# A nanobody against an archaeal DUF5678 domain

A protein surface that mixes charged groups, nonpolar side chains and exposed backbone asks a partner to do several things at once. It must cover the nonpolar parts while replacing the hydrogen bonds that polar groups made with water. The DUF5678 domain-containing protein from Archaea posed this problem to a nanobody, at a site formed by helices and their neighbouring loops.

Target sequence: MSMAKLLKEKKAYGRIRPELLEESKGKWVAICDGKVIVQGNEFDEVVKRAYEVAGGEVFYVTKVGEEQRVERRIYRNRSFNSPMDL

Starting nanobody: QVQLQESGGGLVQPGGSLRLSCAASGRISSPYAMSWFRQAPGKEREFVAVARRNGGRTFYADSVQGRFTVSRDDAKNTVYLQMNSLKPEDTAVYYCAIELQPRVYGEYDYWGQGTQVTVSS

The two are predicted to dock like this:
Amino acid sequence: MSMAKLLKEKKAYGRIRPELLEESKGKWVAICDGKVIVQGNEFDEVVKRAYEVAGGEVFYVTKVGEEQRVERRIYRNRSFNSPMDL
Amino acid sequence: QVQLQESGGGLVQPGGSLRLSCAASGRISSPYAMSWFRQAPGKEREFVAVARRNGGRTFYADSVQGRFTVSRDDAKNTVYLQMNSLKPEDTAVYYCAIELQPRVYGEYDYWGQGTQVTVSS
């Protein structure tokens, strides 16, 4: 159930991405209910705010223009405490 | 199937403390993230705190930062919420939720039934 909703948000991001690349390249964004609910320069701030705004609804987080790098980091072991740790 | 069981709720005076627990049972490997939410009567559900596995990042809502501490025991698949300096506005039903895999944030696979916390003199 939540996997299907996550894919919906990823598809919504795909539709918004061309506009985001022009205005927000390099920023972190959170997508919920088909909309950008948070964006900003710092991962921790965006994620924290996304948790607050979404209130338990599914949201998708990525970095505009660096999406594949984010996905590769998601699959890595999280034993490192990196500022960009996901 | 996975089941979540919250415990530790109750009635406490302002300034007091409570410790909530939520144990995940069933066939489950260490969840990626375990979270706490709360809902007061007539209000929308709000995020409280999240702990990621293996000593990973924690996040707190601004309203509880500095007063609440989330932690987990990964061997027991259990998340805790230490609530100090409790205020009447902390009165709510507290729910735990888990995210099984590290995909993206906000993907909640299971939710608990909740435990009541009441802060009143």

All structures and changes in binding described here came from computation, not from experiment. Residues are numbered sequentially along each chain, not by an antibody scheme. Replacements were always in the nanobody, and each variant was built on and compared with the working design, the highest ranked up to then.

At the start, the nanobody's framework residues Phe37 and Phe47 covered the target's Gly55, Gly56, Tyr51 and Glu52. Its CDR2 lay along the helix bearing Asp44, Val47, Lys48 and Tyr51, while CDR3 reached the target's Ser2, Phe59 and Val61.

## The CDR2 and CDR3 loops

Replacing Arg53 with Leu in CDR2 was predicted to boost binding. Neither side chain touched the target consistently, but the pose shifted: in CDR3, Val104 came to rest on the target's Val58 and Glu107 gained a hydrogen bond to its Ser2. The effect was presumably indirect, and this variant became the working design.

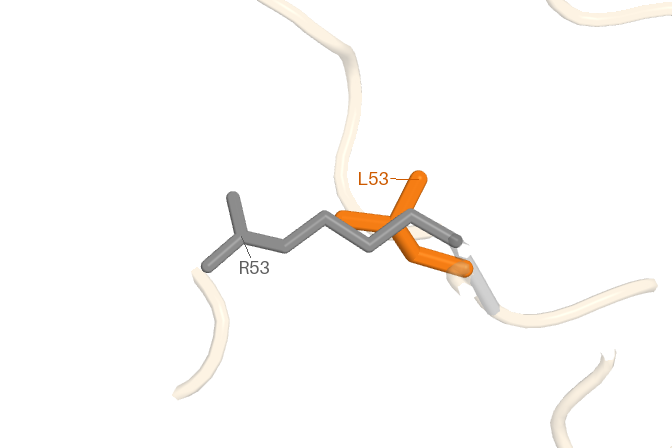
Arg53 to Leu, with the old side chain in gray and the new in orange; target residues, blue in the close-ups, lie too far away to appear here. Dashes in these pictures mark polar contacts in a single prediction; only those that persist from model to model count as bonds in the text.

Gly106 to Asn with Glu107 to Pro, both in CDR3, ranked far lower, and the complex could not be modelled with confidence. Gly106 had grazed the target's Gly56–Phe59 loop, and Glu107 had bonded to its Ser2. Proline cannot make that side-chain bond, and either replacement may have restricted the shapes open to CDR3.

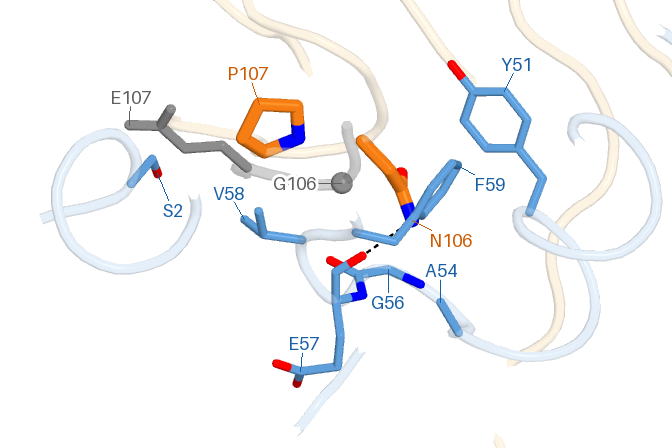
Gly106 to Asn and Glu107 to Pro, with target Ser2, Tyr51 and Gly56–Phe59.

Arg57 to Asn and Phe59 to Gln in CDR2, combined with Tyr105 to Ile in CDR3, were predicted to destabilize the complex severely. No dependable pose emerged. Arg57 had formed salt bridges with the target's Asp44 and Asp85, while the two aromatic rings had both covered its Val47 and Tyr51. A charge and two broad packing surfaces disappeared together, so the blame could not be divided.

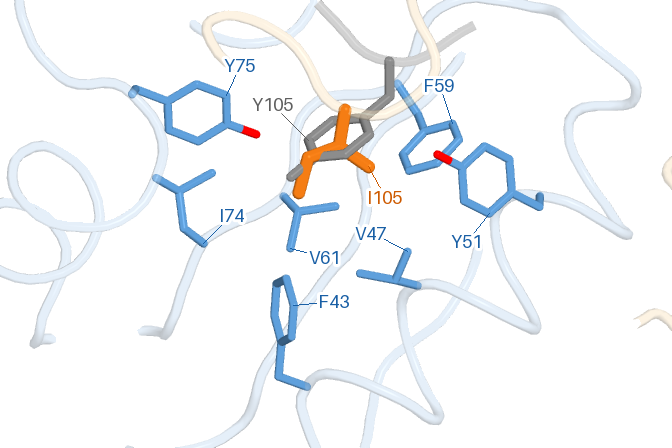
Tyr105 to Ile, with target Val47, Tyr51, Phe59 and Val61.

With Arg103 to Leu alone, in CDR3, predicted affinity decreased and the binding geometry became uncertain. Arginine had lain against the target's Ile74. Leucine might seem a natural partner for isoleucine, but it is shorter and donates no side-chain hydrogen bonds, and either difference could have mattered.

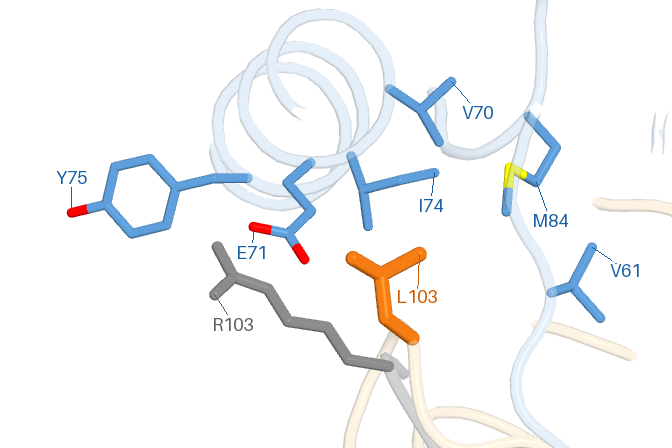
Arg103 to Leu, with target Ile74, Tyr75 and Met84.

## Around the target's Asp44–Tyr51 helix

A variant combining Ala33 to Asp in CDR1, Asn54 to Ser in CDR2 and Glu99 to Gly in CDR3 was predicted to bind much more tightly. The hydrogen bond to the target's Tyr51 changed hands: Glu99 gave it up, and Asp33 made one where alanine had had no lasting contact. Ser54 settled against the target's Asp85, whereas asparagine had only brushed Asn81.

Elsewhere, the nanobody's Val104 gained contact with the target's Ser2, and Tyr105 reached Ile74 and bonded to the backbone of Leu86. Removing the glutamate may have let CDR3 seat itself better, although no replacement was tested separately. All three were carried forward.

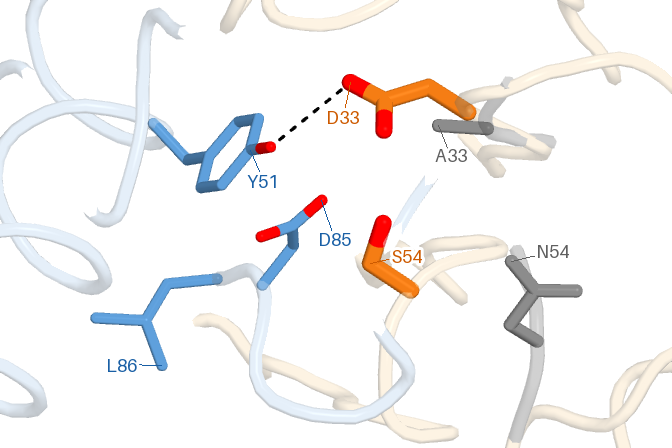
Asn54 to Ser and Ala33 to Asp, with target Tyr51, Asp85 and Leu86, the old binder overlaid on the new pose.

Phe59 to Ser in CDR2 and Asp109 to Glu in CDR3 together sharply diminished predicted binding, leaving no reliable model of the complex. Asp109 had scarcely reached the target's Ser2, whereas the Phe59 ring had spanned its Asp44, Val47, Lys48 and Tyr51. Serine is too small to cover two helical turns, making it the likelier cause.

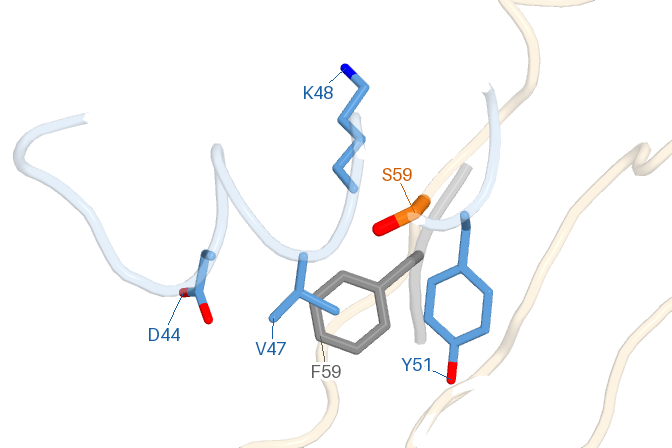
Phe59 to Ser, with target Asp44, Val47, Lys48 and Tyr51.

Predicted affinity increased with Phe59 to Tyr and Glu107 to Ser. Tyrosine preserved the ring's packing and added a hydrogen bond to the target's Asp44, whose carboxylate is a good acceptor for a hydroxyl. Ser107 kept the bond to Ser2 but gave up glutamate's contact with Val58 and salt bridge to Lys5. The nanobody's Val104 also left Ser2, and Gly106 lost a backbone bond to Glu57. Despite those losses, the pair entered the working design.

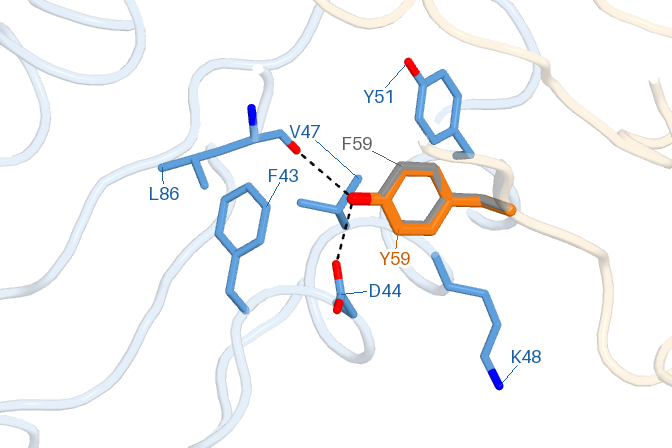
Phe59 to Tyr, with target Asp44, Val47, Lys48 and Tyr51.

Asp33 to Ala, Arg52 to Leu in CDR2 and Tyr59 to Phe left the ranking essentially unchanged. Both bonds from positions 33 and 52 to the target's Tyr51 vanished, as did the tyrosine's bond to Asp44. Meanwhile, the nanobody's Leu53 and Ser54 met the target's Phe80, and Arg103 left Tyr75 but bonded to the backbone of Asn77. New contacts may have compensated, but evidently none of the lost bonds was indispensable. The working design was retained.

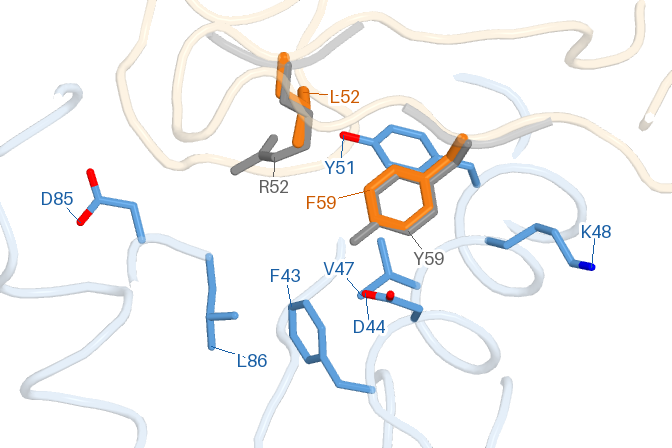
Tyr59 to Phe and Arg52 to Leu, with target Asp44, Tyr51 and Leu86.

## The target's Ile74–Leu86 segment and Val58–Val61 backbone

The variant with Arg52 to Phe and Arg103 to Gly was predicted to bind far more weakly. Phe52 still lay on the target's Tyr51, though without a hydrogen bond, and the nanobody's Tyr59 lost contact with that residue. Arg103 had packed against the target's Ile74 and Tyr75 and bonded to the backbone of Ile74 and Arg76; glycine did none of this. That loss seemed the stronger explanation, though crowding by Phe52 could have contributed.

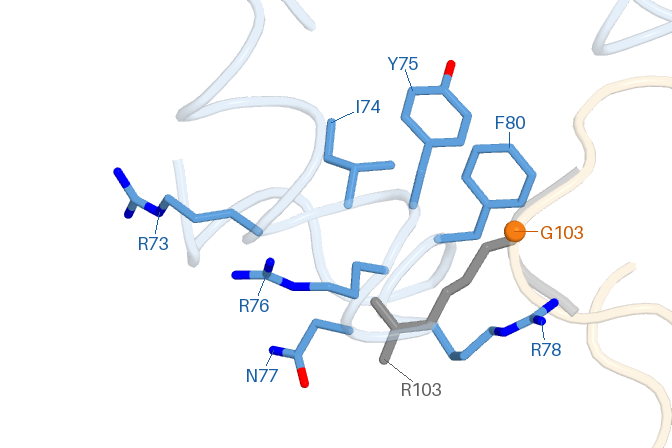
Arg103 to Gly, with target Ile74, Tyr75 and Arg76.

Three CDR3 replacements, Arg103 to Glu, Tyr105 to Lys and Gly106 to Pro, caused a large fall in predicted affinity. Glu103 lost the grip around the target's Ile74. Lys105 kept neither tyrosine's packing on Val47, Tyr51 and Phe59 nor its bonds to the backbone of Phe59 and Leu86. Pro106, which lacks an amide hydrogen, rested on Tyr51 and Phe59 instead of pairing with Val58. The pose shifted, and new framework contacts at the target's Gly55 and Gly56 apparently could not compensate.

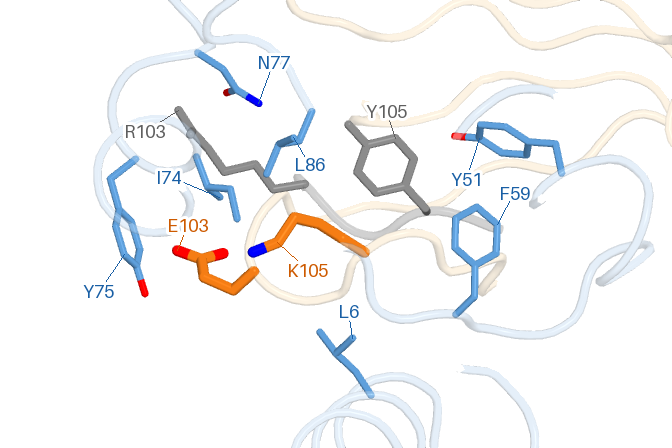
Tyr105 to Lys and Arg103 to Glu, with target Tyr51, Phe59, Ile74 and Tyr75.

Tyr32 to Phe in CDR1, with Ser54 to Ile, made little difference to predicted binding, and neither was kept. Position 32 had no persistent contact with either ring. Ile54 packed against the target's Phe80, Asp85 and Leu86, while Arg103 moved from Ile74 toward Asn77 and Ser79. Extra contact with this possibly mobile tail brought no net gain.

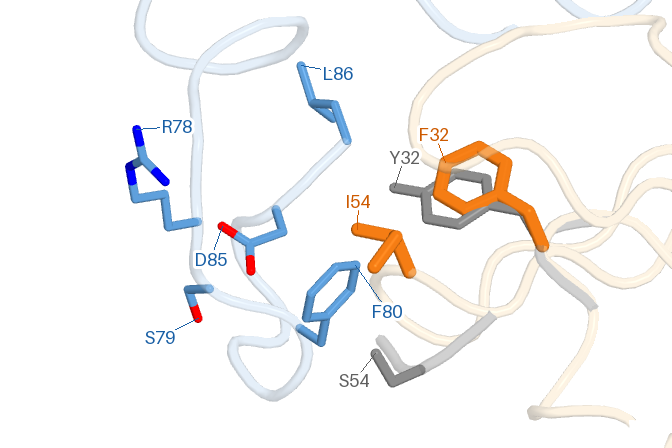
Ser54 to Ile and Tyr32 to Phe, with target Phe80, Asp85 and Leu86.

Enlarging three CDR3 residues, Val104 to Ile, Gly106 to Glu and Tyr108 to Trp, was predicted to destabilize the complex greatly. The loop slid along the target: position 106 paired with the backbone of Phe59 instead of Val58, and position 104 left Val58 to pair with Val61. Glu106 bonded to the target's Tyr51, and Trp108 covered Tyr51 as well as Gly56. However, Asp33 lost its bond to Tyr51 and Arg103 lost its packing on Ile74 and Tyr75, suggesting that the added bulk displaced a better arrangement.

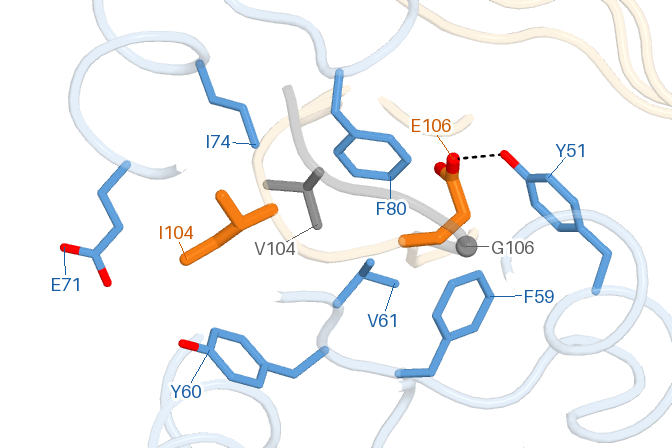
Val104 to Ile and Gly106 to Glu, with target Tyr51, Phe59 and Val61, the old binder overlaid on the new pose.

## Contacts across the helix and loops

Leu53 to Ile, Arg57 to Tyr and Tyr59 to His, all in CDR2, ranked much lower. Position 53 remained out of steady contact. Tyr57 lost arginine's salt bridge to the target's Asp44 and its bond to the Asp85 backbone. His59 stayed on Val47, Lys48 and Tyr51 but no longer engaged Asp44, and Arg103 slipped off Ile74. Depriving Asp44 of both partners at once was a plausible cause.

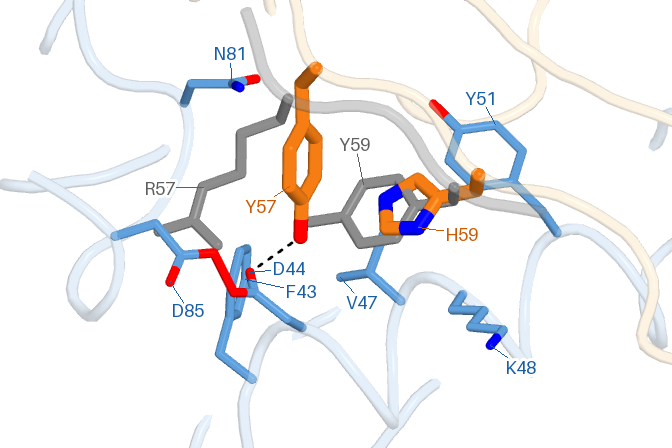
Tyr59 to His and Arg57 to Tyr, with target Asp44, Tyr51 and Asp85.

Val104 to Ile with Gly106 to Ala was predicted to diminish binding. Again the pose shifted, with Ile104 pairing with the target's Val61 and Ala106 with its Phe59. The nanobody's Tyr105 lost both that backbone bond to Phe59 and its contact with Tyr51, and Arg103 left Tyr75. Just two added carbon atoms seemed enough to change the loop's register, though their separate effects were unknown.

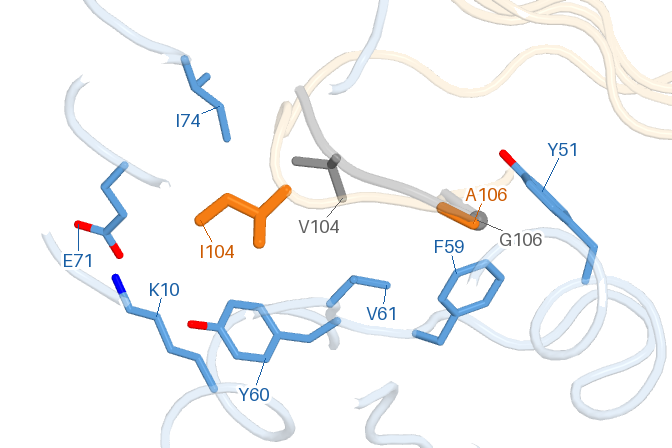
Val104 to Ile and Gly106 to Ala, with target Tyr51, Phe59 and Val61, the old binder overlaid on the new pose.

Predicted affinity held roughly steady with Arg57 to His in CDR2 plus Gln101 to Thr and Arg103 to Trp in CDR3, so the working design stood. His57 exchanged the target's Asp44 and Asp85 for Asn81 and Ser82, and Thr101 moved closer onto Ser2. Trp103 packed against Met3 and Tyr75 and bonded to the Tyr75 backbone. Tryptophan shares arginine's size and ability to donate a hydrogen bond, which may explain why it was tolerated where leucine had not been.

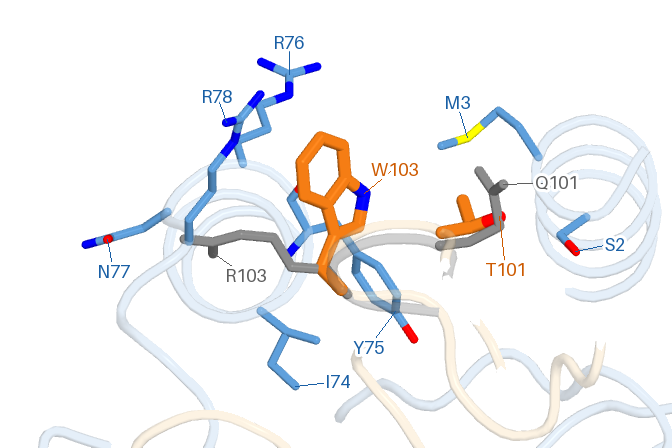
Arg103 to Trp and Gln101 to Thr, with target Ser2, Met3 and Tyr75.

Arg52 to Ile with Tyr105 to Phe ranked about level and was not adopted. Ile52 lost the hydrogen bond and most of the contact with the target's Tyr51. Phe105 dropped the bond to Leu86 but preserved the ring's packing and the backbone pairing with the target's Phe59. It also reached Val61 and Tyr75, while Arg103 left Ile74. The ring appeared to matter more than its hydroxyl.

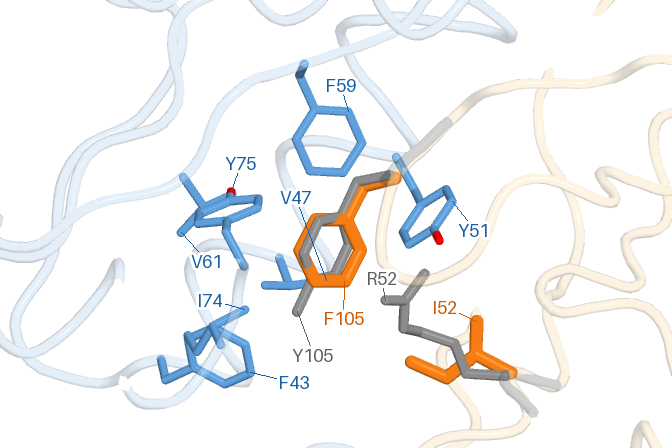
Tyr105 to Phe and Arg52 to Ile, with target Val47, Tyr51, Phe59 and Val61.

## What the site asks of a binder

The best design carried Ala33 to Asp, Arg53 to Leu, Asn54 to Ser, Phe59 to Tyr, Glu99 to Gly and Glu107 to Ser. It ranked far higher than the starting nanobody, with a confidently modelled interface.

Final nanobody: QVQLQESGGGLVQPGGSLRLSCAASGRISSPYDMSWFRQAPGKEREFVAVARLSGGRTYYADSVQGRFTVSRDDAKNTVYLQMNSLKPEDTAVYYCAIGLQPRVYGSYDYWGQGTQVTVSS

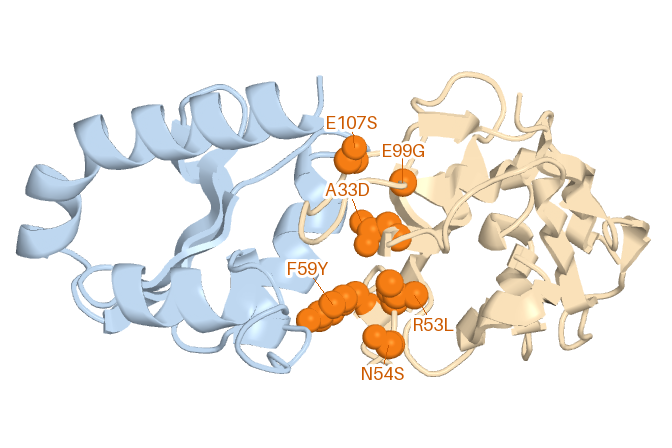
The final complex, with the target in pale blue, the nanobody in pale orange and the side chains that differ from the start as orange spheres.

The predictions favored Tyr or Phe at nanobody positions 59 and 105, covering the target's Val47 and Tyr51 beside the framework patch of Phe37 and Phe47. At 103 they favored a large hydrogen-bond donor, Arg or Trp, near the target's Tyr75. They also favored keeping a partner for the target's Asp44, either Arg57 or Tyr59, and retaining Val104 and Gly106 against its Val58. Hydrogen bonds to the target's Tyr51 were more negotiable, and added nonpolar contact with its tail earned no clear benefit.

Although mostly tested in combination, the changes to avoid were small or non-aromatic residues at 59 and 105, Leu, Gly or Glu at 103, and added bulk or proline where CDR3 ran along the target's backbone.